The starting design is a nanobody that sits against a largely helical face of an FF domain-containing protein from Pentapetalae.

Target sequence: MTDSRIHCGLLPLKKAAEEKAQARRDAASASFKSMLKEQGDITFNSRWSKVKESLRDDLRYKSMKHEDREFLFNEYISELKAAEHAAERETRAKRDEQEKLW

Starting nanobody: QVQLVESGGGLVQAGGSLRLSCAASGFISRSANMAWYRQAPGKEREWVAAIYGPLGDPKYADSVKGRFTISRDNAKNTVYLQMNSLKPEDTAVYYCYVRDSSSYWGQGTQVTVSA

Modelled complex:
């Protein structure tokens, strides 16, 4: 992006437009993630190539830029994996504590 | 405010290697997700690789699997992309991307792979 340092009257408008565009992307990202959570059958082993076929007609899929769909899917998968690891640690800790009482 | 600075781009022959670096300044959570995107002339920007959160879980686009490796140095707030077995199709501007509560993009670094 070339730097247009001379356009002082346009600088606030360009910044405002960029912020509005980023807010729109953030809202679309949140909506896409909600769509994924509603599926119920997505696990950390799910593959994007399979999951996307069932989602193509959803407005939340369509409103997401192509470039971000797979990135956000993998972000969701990572969240599921982290949650499973946390749940496993908690279960192990409870078992260890109960065994100590014996 | 976060600033992202990419480095390591350049011209390389097919089959060669390059290592991209992206140093983040400012305040970046250890739970932030970090990624590389690329944009070839006349094409939409596409996701290439990402490393997710403090677990450091790497993911790759199919077109780069087995050839590219993403890694993260949390102490330096830096993400790397090791690119091996480069092809002319990898020619693009490569952008660093950090996603936390907000999203940040770098200015890009040119990678050109000659036949």
């Amino acid at each position: 992006m070339t730097d247009s340092r001379i356009h002082c009257g346009l600088l606030p408008l360009k910044k405002a437009a960029e912020e509005k565009a980023q807010a729109r992307r953030d809202a679309a990202s949140a909506s896409f993630k909600s769509m994924l959570k509603e599926q119920g059958d997505i696990t950390f082993n799910s593959r994007w190539s399979k999951v996307k076929e069932s989602l193509r007609d959803d407005l939340r899929y369509k409103s997401m830029k192509h470039e971000d769909r797979e990135f956000l899917f993998n972000e969701y998968i990572s969240e599921l994996k982290a949650a499973e690891h946390a749940a496993e640690r908690e279960t192990r800790a409870k078992r260890d504590e109960q065994e100590k009482l014996w | 405010q976060v600033q992202l600075v990419e480095s390591g781009g350049g011209l390389v022959q097919a089959g060669g290697s390059l290592r991209l670096s992206c140093a983040a300044s400012g305040f970046i959570s250890r739970s932030a997700n970090m990624a590389w995107y690329r944009q070839a002339p006349g094409k939409e920007r596409e996701w290439v690789a990402a490393i997710y959160g403090p677990l450091g879980d790497p993911k790759y686009a199919d077109s780069v699997k087995g050839r590219f490796t993403i890694s993260r140095d949390n102490a330096k707030n830096t993400v790397y992309l090791q690119m091996n077995s480069l092809k002319p199709e990898d020619t693009a501007v490569y952008y660093c991307y950090v996603r936390d509560s907000s999203s940040y993009w770098g200015q890009g670094t040119q990678v050109t792979v000659s036949a």

With each chain numbered sequentially, binder A35, W47, A50, Y52, Y97 and R99 surround target F71, while binder N33 and R99 make polar contacts with target E75. All structures and effects on binding here are computed predictions, not measurements. Each candidate is compared with the parent sequence, the best design up to that point.

What comes of D100G and S102Q, at CDR3 positions with no lasting target contact? The pair is predicted to be helpful and enters the parent sequence. Neither new residue holds the target steadily, so contacts do not explain the gain.

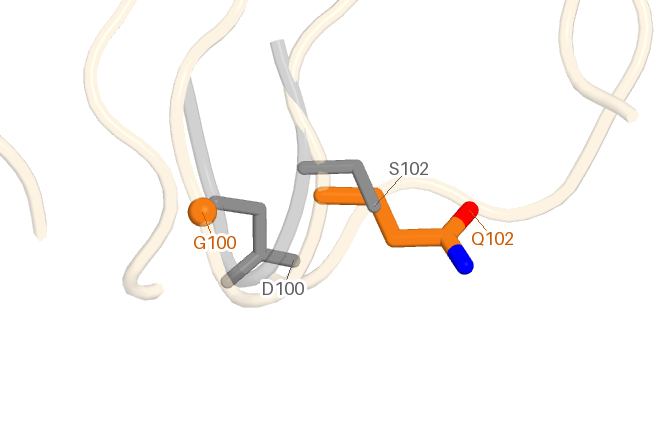
D100G and S102Q, with no target residue near enough to draw; close-ups show old side chains gray, new ones orange and target residues blue. The close-ups each come from a single predicted structure, whose polar contacts are dashed; the text follows the consensus of the predictions, so the two can differ.

Binder N33 hydrogen-bonds to target E75, L55 touches target K81 and A82, and R99 meets target F71 and salt-bridges to E75 near the like-charged K33. How do N33S, L55M and R99F fare? They are predicted to be advantageous and are carried forward. The nanobody shifts, leaving S33 only grazing the target and M55 without steady contact. F99 nestles among target R25, S29, M64, D68, F71 and L72. Burying its ring may drive the gain, though the mutations are not separated here.

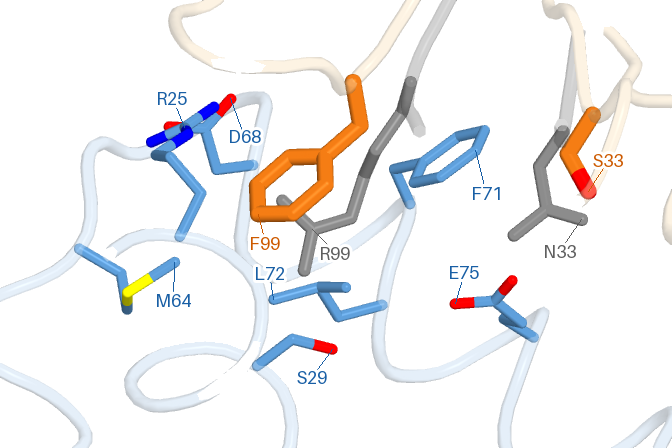
R99F and N33S among target R25, M64, F71, L72 and E75.

What if F99S replaces that ring, packed against target M64, F71 and L72, with a small polar group? This is predicted to be very harmful. No reliable binding arrangement emerges, probably because serine cannot fill the hydrophobic space.

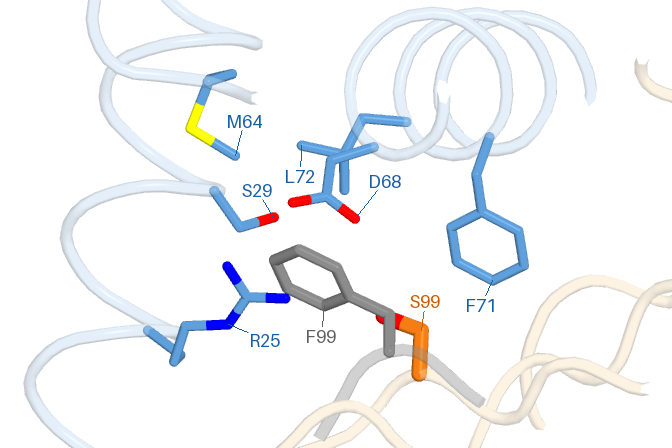
F99S beside target M64, F71 and L72.

With F99 in that pocket and the G100 backbone hydrogen-bonded to target R25, what do the reversions F99R and G100D do? Together they are predicted to be severely damaging. In a shifted pose, R99 regains target E75 but lies near target K33 again, and D100 has no steady partner. The salt bridge seems a poor substitute for the lost contacts.

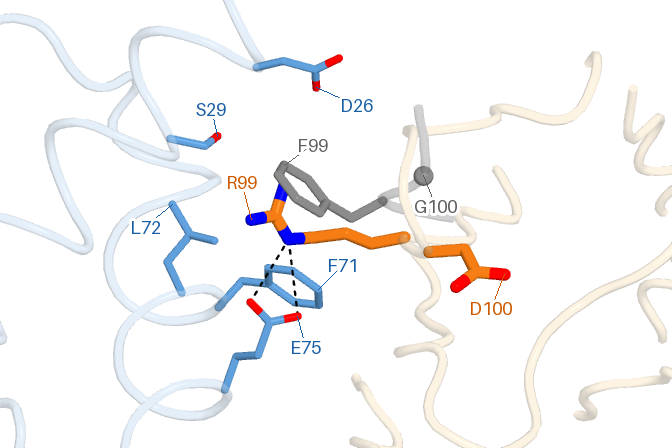
F99R and G100D near target S29, F71, L72 and E75.

Binder S101 hydrogen-bonds to target E18 and, through its backbone, Q22, while resting against A21. How does S101D compare? It is predicted to be strongly harmful, and the nanobody cannot be placed with confidence. Repulsion from target E18 may compound the loss of the hydroxyl.

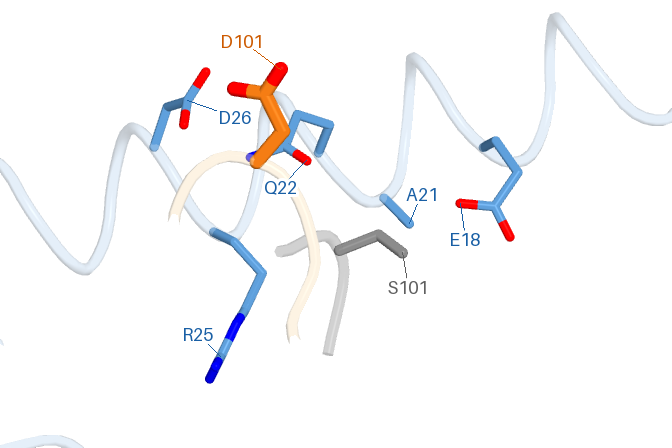
S101D with target E18, A21 and Q22.

What about S103D, where the serine hydrogen-bonds to target R25 and D68? The prediction is that it is highly damaging, with no dependable pose. Aspartate could suit the arginine but probably repels the neighboring acid, whereas a hydroxyl can serve both.

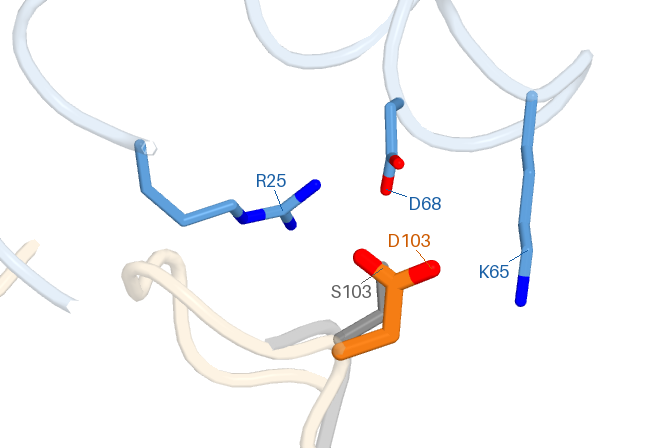
S103D near target R25, K65 and D68.

What happens when S101L puts a hydrophobic group in place of the serine bonded to target E18 and Q22? This is predicted to be very harmful. Leucine leans on target R25 instead, and the shifted framework loses contacts with target E67. The serine's bonds likely help position the loop.

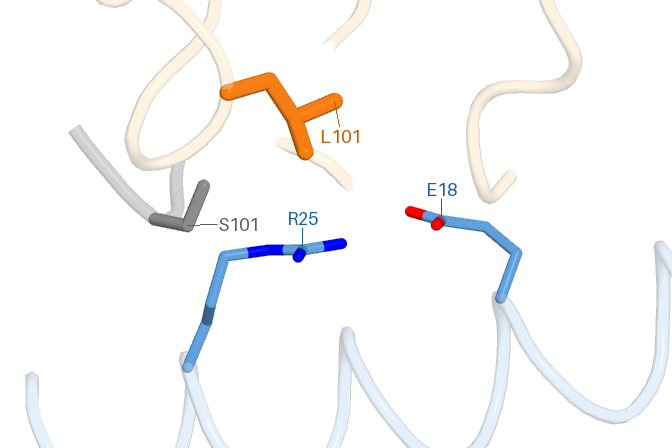
S101L with target E18 and R25.

Both G100 and S103 bond to target R25, and S103 also to target D68. What follows from G100H and S103W? The combination is predicted to be severely damaging. H100 finds no steady partner, while W103 lies against target R25, D68, F71 and L72. Accommodating this bulk may be what moves the nanobody, costing framework R45 and W47 contacts.

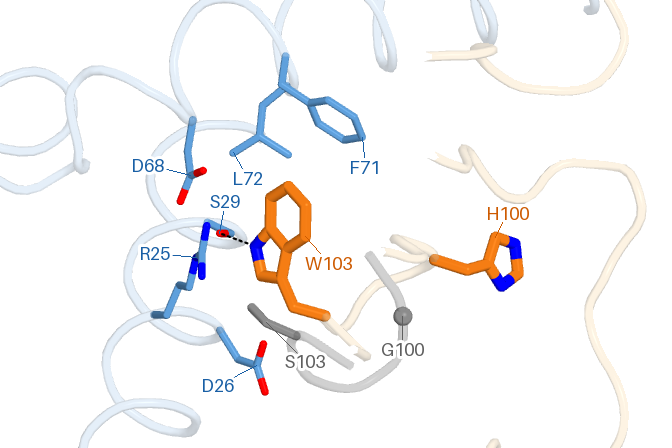
S103W and G100H among target R25, S29, D68 and F71.

Binder Y97 bonds to target D68 and touches F71, S101 bonds to target E18, and Y104 brushes that glutamate. How do Y97G, S101L and Y104T perform? They are predicted to be very harmful, leaving the pose uncertain. S101L is costly alone, so the others' share is unknown.

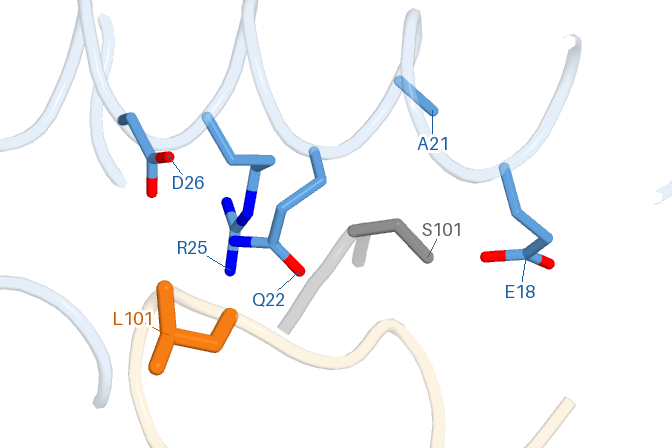
S101L beside target E18, A21 and Q22.

How does F99V, a smaller hydrophobic residue, do where the ring meets target M64, F71 and L72? Valine is predicted to be highly damaging and yields no trustworthy pose. Hydrophobicity is apparently insufficient without phenylalanine's reach and shape.

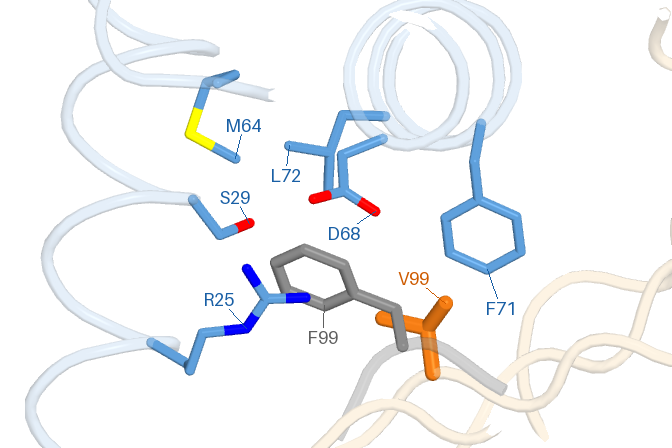
F99V among target M64, F71 and L72.

In CDR2, Y52 lies along target F71, N74, E75 and S78, bonding to the F71 backbone. What if Y52M joins S101R and S103N, which replace the serines bonded to target E18, R25 and D68? The set is predicted to be strongly harmful. No convincing pose remains, and no single mutation can be blamed.

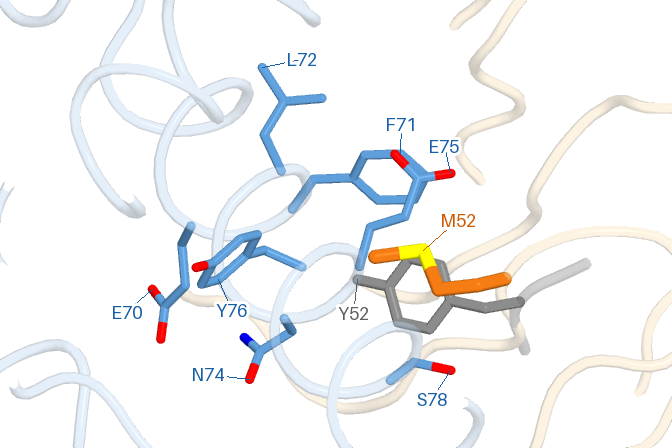
Y52M along target F71, N74, E75 and S78.

And Y52A, Y97R and S101N, replacing both tyrosines against target F71 and the serine at target E18? These are predicted to be very damaging. The pose changes and R97 salt-bridges to target D68, but A52 and N101 lose steady contact. The new charge pair probably cannot repay those losses.

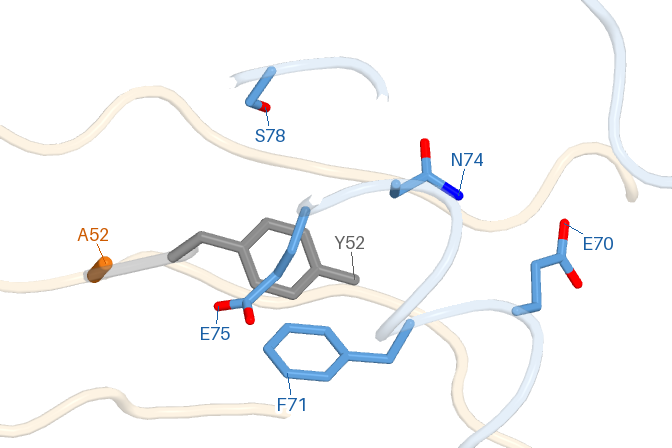
Y52A beside target F71, N74, E75 and S78.

Binder Y52 and F99 both contact target F71, while P58 has no regular partner. What results from Y52F, P58K and F99R? This candidate is predicted to be very harmful. In a shifted pose, F52 stays on the helix, K58 is unengaged, and R99 pairs with target E75 near K33. Losing F99 is a likely cause, given the other replacements there.

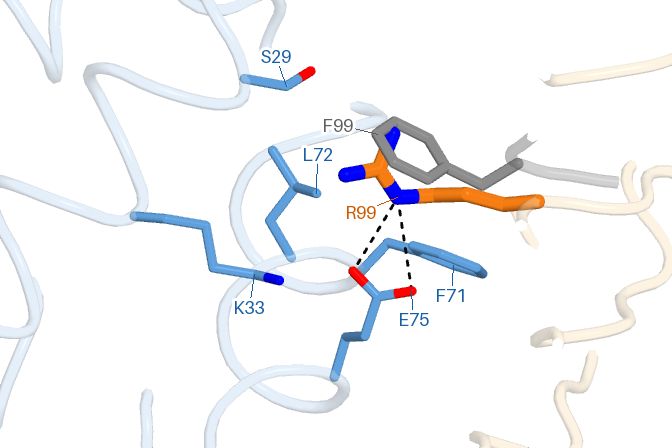
F99R near target K33, L72 and E75.

What does S101M do, trading the serine bonded to target E18 and Q22 for a flexible nonpolar chain? It is predicted to be harmful, though less so than leucine. Methionine likewise moves to target R25 as the pose shifts; its flexibility may soften the cost of the missing bonds.

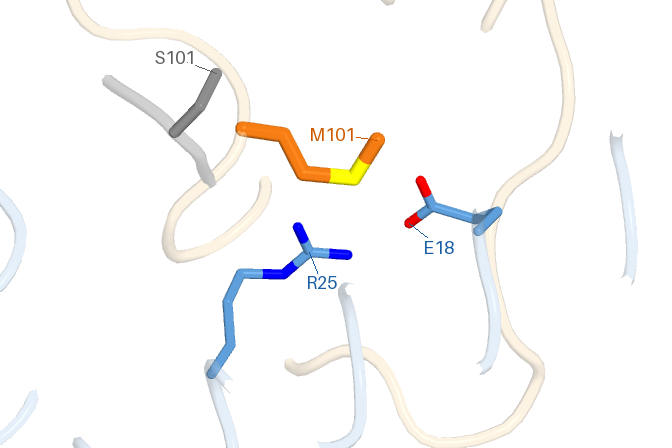
S101M with target E18 and R25.

Binder Y97 hydrogen-bonds to target D68 and rests on F71, so how does Y97K fare? The mutation is predicted to be severely damaging, with no reliable placement. Lysine could complement the acid but presumably cannot replace the ring's packing.

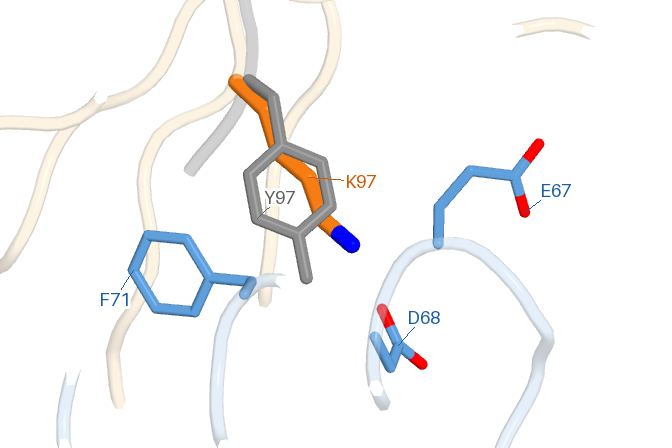
Y97K near target E67, D68 and F71.

What of A50L, F99V and S101Y, where A50 grazes target F71, F99 fills the adjacent pocket and S101 bonds to target E18? The trio is predicted to be strongly harmful, and the pose is unresolved. F99V alone could account for this, so little is learned about A50L.

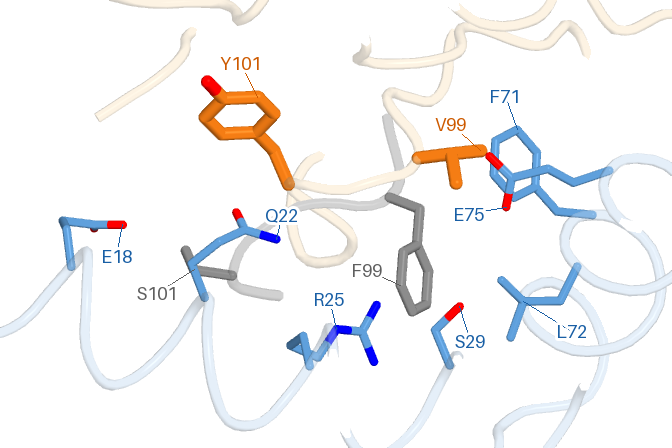
F99V and S101Y among target E18, Q22, R25 and F71.

What does Y52F do alone, removing the hydroxyl bonded to the backbone of target F71? It is predicted to be helpful and is kept. The ring still covers target F71, N74, E75 and S78. Binder D57 gains a salt bridge to target K81, and binder K59 settles against target N74 and I77. Dropping the hydroxyl may let CDR2 seat better.

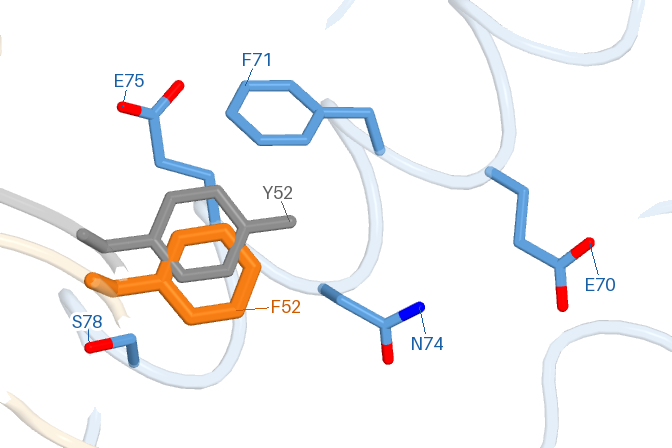
Y52F along target F71, N74, E75 and S78.

The best design carries N33S, Y52F, L55M, R99F, D100G and S102Q. Together they are predicted to be highly advantageous over the start, with a confidently modelled interface.

Final sequence: QVQLVESGGGLVQAGGSLRLSCAASGFISRSASMAWYRQAPGKEREWVAAIFGPMGDPKYADSVKGRFTISRDNAKNTVYLQMNSLKPEDTAVYYCYVFGSQSYWGQGTQVTVSA

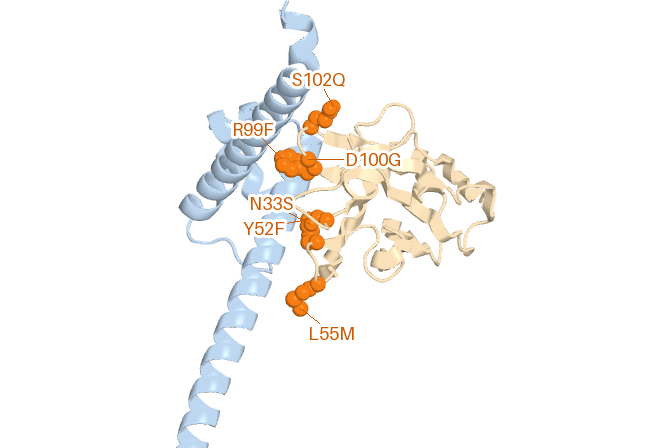
The final complex, with the target pale blue, the binder pale orange and mutated side chains as orange spheres.

The predictions favor aromatic packing around target F71: binder F99 in the pocket beside target M64 and L72, binder Y97 also bonding to target D68, and binder F52 along the helix, needing no hydroxyl. They favor small CDR3 residues at the polar edge, with the G100 backbone meeting target R25, S101 meeting target E18 and Q22, and S103 bridging target R25 and D68. Salt bridges from binder R30, R45, D57 and D62 to target D26, E67, K81 and R47, respectively, complete the modelled interface, though none is tested directly. The predictions argue against small or charged residues at binder position 99, lysine at 97, aspartate at 101 or 103, and large nonpolar side chains at 101.